Scientist: The target is the DUF3874 domain-containing protein from Parabacteroides merdae.

Target sequence: MVANNRQFQQIPPEEQLFLQYFRLPKKNEVGEFLLSIEILGRIKQKQRDFSYTKTVISNFGRLLKRNGIPSKRSNRGTIYQVVELSKS

Starting minibinder: MSEEEKELFEFLKLYFYDLMDQMNAILNGEDEDEDYPYTLEEVEERLAEAYVLRKIVKKYAKNKEFREFYKEVKKDIKKVEKAFKEKLAQQ

Predicted structure:
């Protein structure tokens, strides 16, 4: 399912990495509620050459919305409902 | 830079840039939630966190990479402060 509905050549690198390691929850699936920086931190742990640039971080919320990731406000900030894929 | 300093530097960049993005999104009206509308209080809270990060980055500014980042942090915080002040004046 990863990125097949968007054509890989049109997907920014940070979006490709997100889709490589995460997906949106299925119906009735709880998943995890994570801050955007928690998601980016996990991506960094899995892809060592990933770099936190201002552009990447600034576009990440838009990236999550574009992929239909559910979100809500909390006292921790905005949290996103994702499922981490079981891959190294 | 030591390995520990490299780890801290990457963490500070992640946290700081995320704070800036969140505050700018609120100030630009891009972070709207119909069930939980944005508030300028959330910008104020994040600015307080940004001030703490600025102090931490300043402590390491003898290191060239931290010093360059510190210059950027100061500049970005001032821009958000200006935008925030302008929004407050509109209320």
């Amino acid at each position: 399912m990863v990125a097949n509905n968007r054509q890989f050549q049109q997907i920014p690198p940070e979006e490709q990495l997100f889709l490589q390691y995460f997906r949106l929850p299925k119906k009735n699936e709880v998943g995890e509620f994570l801050l955007s920086i928690e998601i980016l931190g996990r991506i960094k742990q899995k892809q060592r050459d990933f770099s936190y640039t201002k552009t990447v971080i600034s576009n990440f919320g838009r990236l999550l919305k574009r992929n239909g990731i559910p979100s809500k406000r909390s006292n921790r900030g905005t949290i996103y409902q994702v499922v981490e894929l079981s891959k190294s | 830079m030591s390995e520990e300093e490299k780890e801290l530097f990457e963490f500070l960049k992640l946290y700081f840039y995320d704070l800036m993005d969140q505050m700018n999104a609120i100030l630009n009206g891009e972070d709207e939630d119909e069930d939980y509308p944005y508030t300028l209080e959330e910008v104020e809270e994040r600015l307080a966190e940004a001030y703490v990060l600025r102090k931490i980055v300043k402590k390491y500014a003898k290191n060239k990479e931290f010093r360059e980042f510190y210059k950027e942090v100061k500049k970005d915080i001032k821009k958000v402060e200006k935008a925030f002040k302008e929004k407050l004046a509109q209320q």

All structures and effects on binding here are computed predictions, not laboratory measurements. What does K13L do in the binder's first helix?

Colleague: It is predicted to improve binding and becomes the current lead. Leu13, like the lysine before it, only grazes target Tyr52 and Ile57, but binder Glu10 gains a salt bridge to target Lys44. Removing a nearby positive charge may free Glu10 for that pairing.

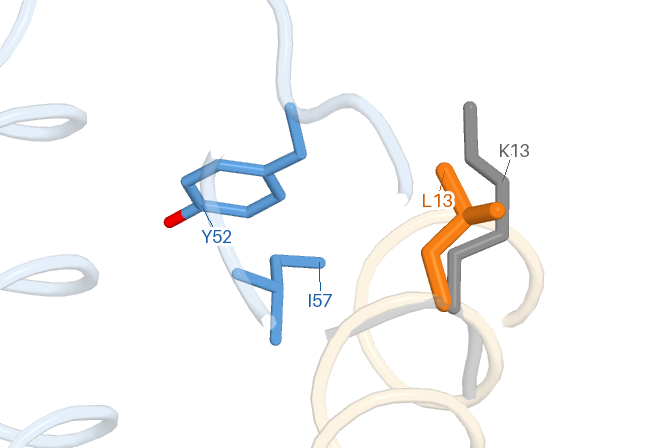
K13L beside target Tyr52 and Ile57, with the old side chain gray, the new one orange and target residues blue. Throughout, dashed lines are the polar contacts of just the one model drawn; the description keeps to bonds found in a majority of the models.

Scientist: What about A50M, in the second helix?

Colleague: The calculation disfavors it. Binder Ala50 has no consistent target contact, and the methionine variant cannot be placed reliably, so contacts don't explain the loss.

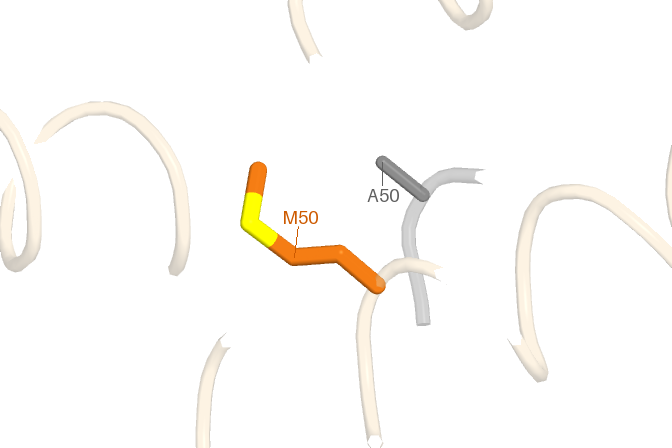
A50M, with no target residue near enough to draw.

Scientist: And D21A, in the first helix?

Colleague: That scores far above the current lead and is carried forward. Binder Asp21 forms a salt bridge with target Arg62, whereas alanine just brushes target Ser58. Perhaps the aspartate costs more in lost hydration than its bridge repays, or the smaller side chain lets the helix settle better.

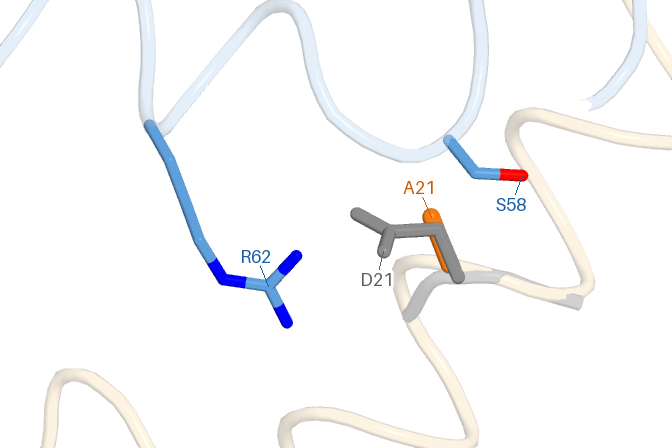
D21A with target Ser58 and Arg62.

Scientist: How does A25E fare, a turn further along?

Colleague: It is predicted to be tolerated, with no real gain, and is not kept. Neither side chain engages the target. Binder Asp18 picks up a hydrogen bond to target Ser36, without evident benefit.

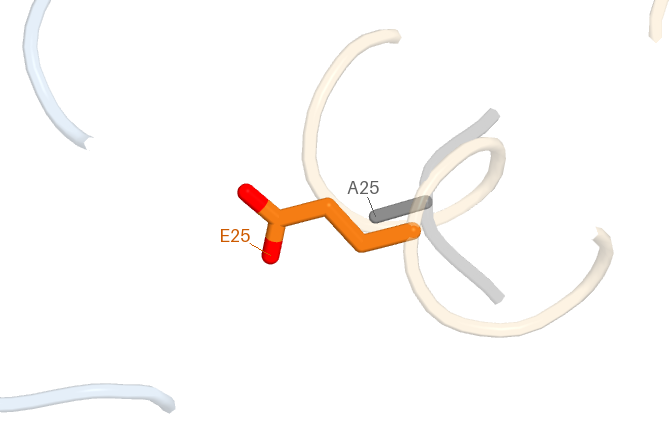
A25E, with no target residue within drawing range.

Scientist: What happens with P37L, in the loop after that helix?

Colleague: It is predicted to impair binding. Binder Pro37 lightly touches target Arg73, and leucine loses that touch. The binder's Asp18 gains its bond to target Ser36, but its Asp31 loses a salt bridge to target Lys65. Proline's rigidity may help hold the loop in position.

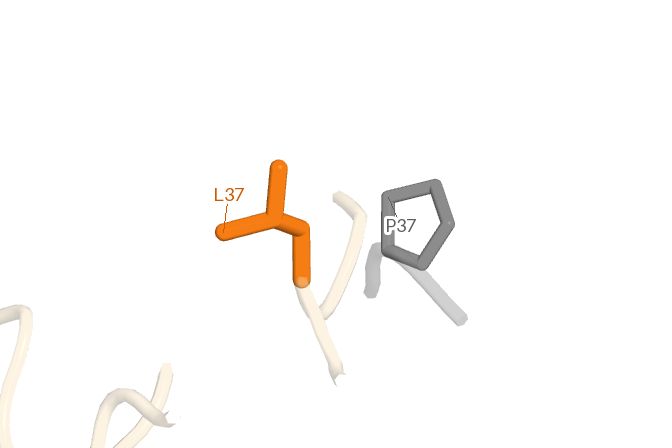
P37L, with no target residue close enough to show.

Scientist: And M23A, back in the first helix?

Colleague: It scores level with the current lead, which stays. Neither methionine nor alanine makes lasting contact with the target, and the bond from binder Asp18 to target Ser36 again appears without an advantage.

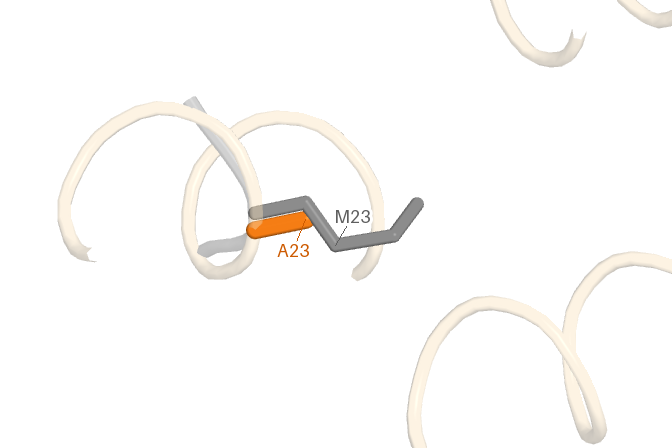
M23A, with no target residue nearby to draw.

Scientist: What about E10R together with E30Y?

Colleague: The pair is predicted to be very damaging. In the binder's first helix, Arg10 still rests against target Tyr52 but loses the salt bridge to target Lys44. In the loop, Tyr30 merely skims target Arg62, with which Glu30 pairs. Both mutations remove an acid facing a positive residue, so either could be responsible.

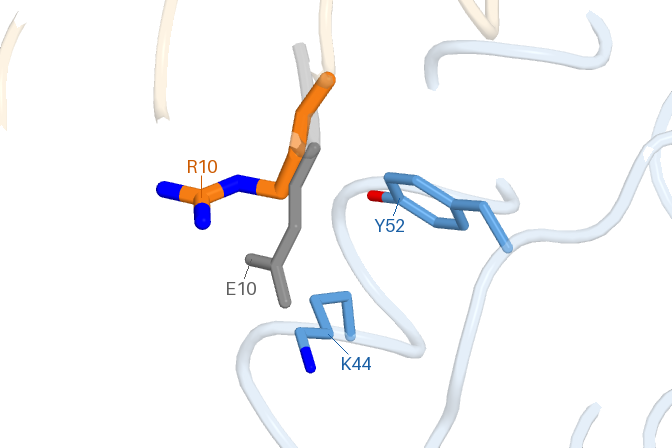
E10R with target Lys44 and Tyr52.

Scientist: And E10M by itself?

Colleague: It scores far below the current lead, and no dependable bound arrangement emerges. Methionine could in principle lie against target Tyr52, but it cannot form glutamate's salt bridge to target Lys44, which suggests that the charge matters.

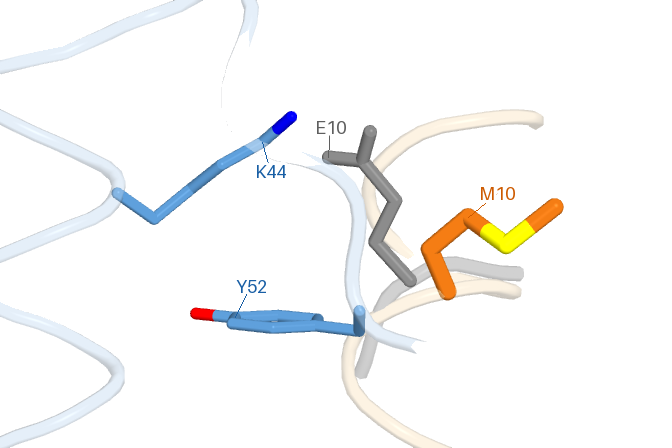
E10M overlaid on the earlier design's pose, with target Lys44 and Tyr52.

Scientist: How about E10F with E72P, in the third helix?

Colleague: The calculation strongly disfavors that variant, and its placement is uncertain. It removes the binder acids that pair with target Lys44 and Lys54, and proline may also distort the helix. These effects can't be separated here.

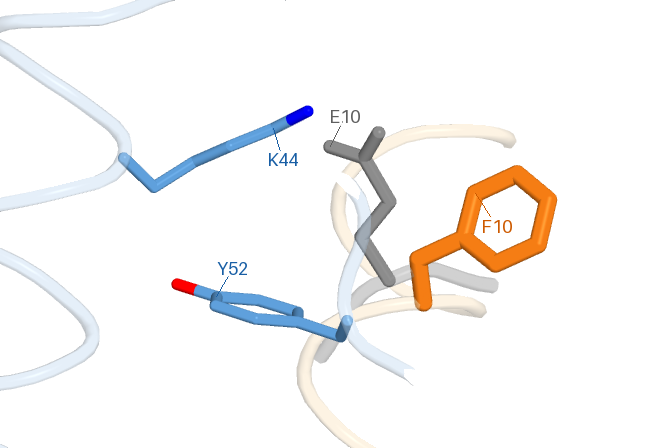
E10F superimposed on the earlier design's pose, with target Lys44 and Tyr52.

Scientist: What do Y15H and E72D do together?

Colleague: They are predicted to be advantageous, and both join the current lead. In the binder's first helix, His15 makes glancing contact with target Ile37, where tyrosine has no steady partner. The shorter Asp72 keeps the salt bridge to target Lys54, and binder Asp18 gains its bond to target Ser36. That bond also appears in variants that bring no gain, so it is a doubtful explanation, and neither mutation can be credited alone.

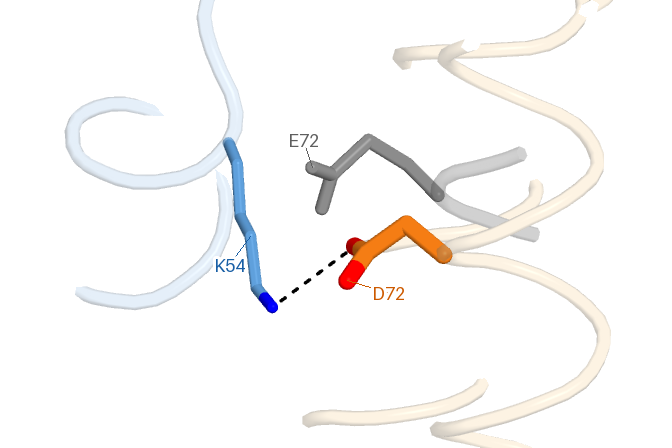
E72D with target Lys54.

Scientist: What about L14M, in the first helix?

Colleague: It scores below the current lead. Binder Leu14 nestles among target Ile37, Leu40, Tyr52 and Ile57, a hydrophobic patch. Methionine loses Ile57, and binder Glu10 comes off Tyr52, although binder His15 sits closer against Ile37. Branched leucine seems to fit better than a flexible, unbranched chain.

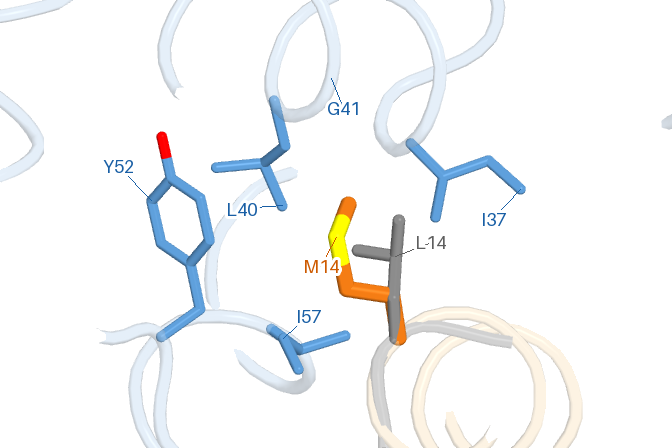
L14M with target Ile37, Leu40, Gly41, Tyr52 and Ile57.

Scientist: And L14K?

Colleague: It is predicted to impair binding severely. Lysine retains target Ile37 and Tyr52 but loses Leu40 and Ile57, and binder Asp18 loses its bond to target Ser36. Binder Arg46 no longer sits near the like-charged target Arg73, but putting a charge on a hydrophobic patch probably outweighs that relief.

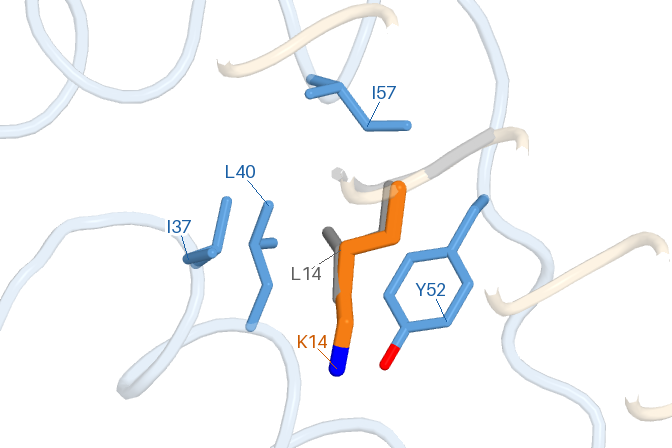
L14K with target Ile37, Leu40, Tyr52 and Ile57.

Scientist: How does E10D compare?

Colleague: It scores about the same, so Glu10 stays. Aspartate preserves both the bridge to target Lys44 and the contact with target Tyr52, while binder His15 settles against target Ile37. Set beside the other mutations here, this suggests that charge matters more than length.

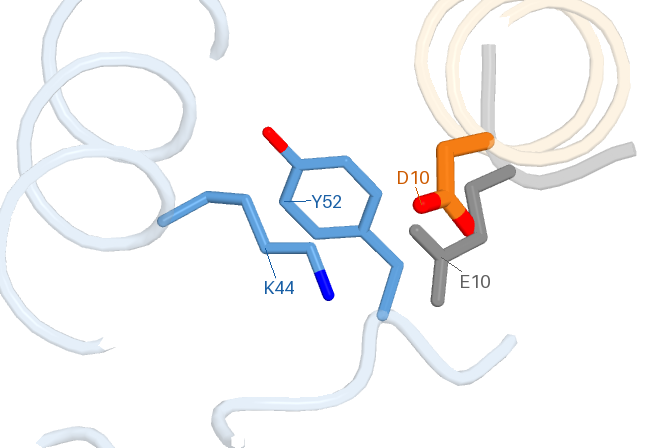
E10D with target Lys44 and Tyr52.

Scientist: What about L14Y combined with D18L?

Colleague: That is heavily disfavored by the calculation, with no trustworthy pose. Tyrosine may be too bulky for Leu14's place, and Leu18 cannot make aspartate's hydrogen bond to target Ser36. Either or both could account for it.

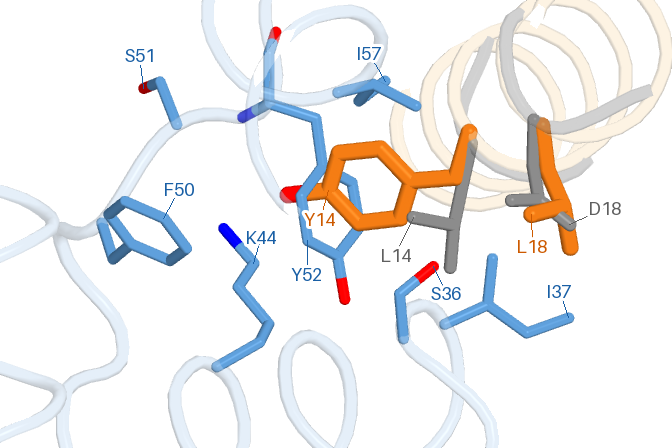
L14Y and D18L laid onto the earlier design's pose, with target Ser36, Ile37, Lys44, Phe50, Ser51, Tyr52 and Ile57.

Scientist: And L14Q?

Colleague: It scores far below the current lead. Like lysine, glutamine keeps target Ile37 and Tyr52 while giving up Leu40 and Ile57. Even an uncharged polar group appears to suit this patch poorly.

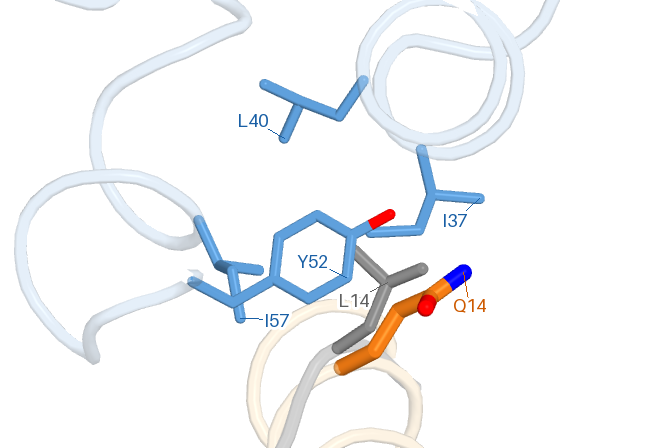
L14Q with target Ile37, Leu40, Tyr52 and Ile57.

Scientist: What does D76P do in the third helix?

Colleague: It is predicted to be highly damaging. Binder Asp76's salt bridge to target Lys54 disappears, and so does the one from binder Asp72, suggesting that proline disturbs the helix. Closer contact between binder Leu13 and target Tyr52 does not compensate.

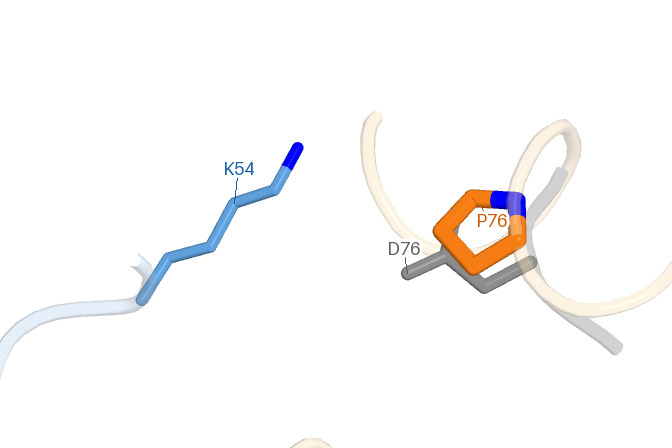
D76P with target Lys54.

Scientist: And E42D, in the second helix, with D76N?

Colleague: Together they are predicted to impair binding. Binder Asp42 loses glutamate's salt bridge to target Arg73, perhaps for lack of reach, and neutral Asn76 only grazes target Lys54. Binder Glu30, Asp31 and Tyr36 gain backbone hydrogen bonds with Arg73, and binder Arg46 is no longer close to it, but that apparently falls short. Neither mutation's share is isolated.

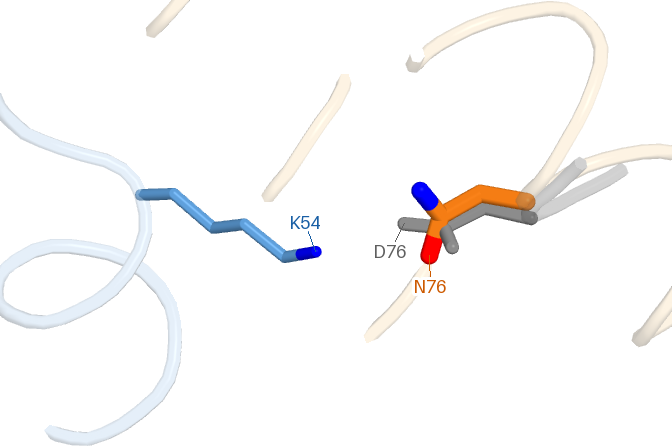
D76N with target Lys54.

Scientist: Which design comes out best overall?

Colleague: The one carrying K13L, Y15H, D21A and E72D. It scores far above the start, and its interface is predicted with confidence.

Final sequence: MSEEEKELFEFLLLHFYDLMAQMNAILNGEDEDEDYPYTLEEVEERLAEAYVLRKIVKKYAKNKEFREFYKDVKKDIKKVEKAFKEKLAQQ

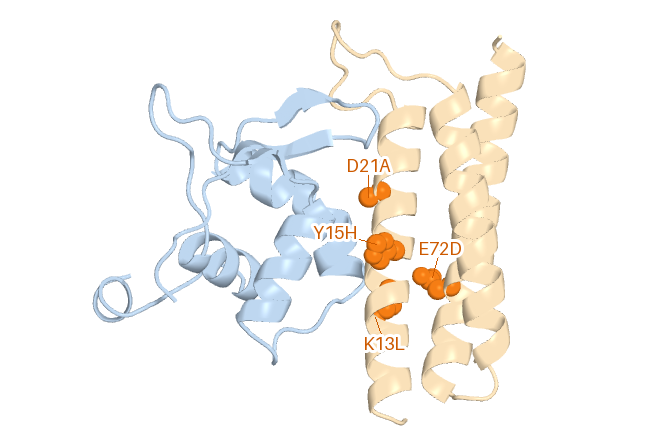
The whole final complex, with the target pale blue, the binder pale orange and side chains that differ from the start as orange spheres.

Scientist: So what does this target want from a binder?

Colleague: The predictions favor a hydrophobic center surrounded by acids. Binder Leu14 covers target Ile37, Leu40, Tyr52 and Ile57. Beside it, Tyr17 lies against target Lys54 and Ile57, Asp18 bonds to target Ser36, and small, neutral Ala21 is preferred to aspartate near target Ser58.

Around that center, position 10 favors either acid opposite target Lys44. Binder Asp72 and Asp76 pair with target Lys54, binder Asp31 with target Lys65, and binder Glu42 with target Arg73, which the binder's loop also contacts through Asp33, Tyr36 and Tyr38.

The calculations argue against polar residues or methionine in place of Leu14, losing the acid at position 10, putting proline in the third helix, and replacing the loop's Pro37 with leucine or Ala50 with methionine. They also show, at position 21, that a salt bridge is not always worth keeping.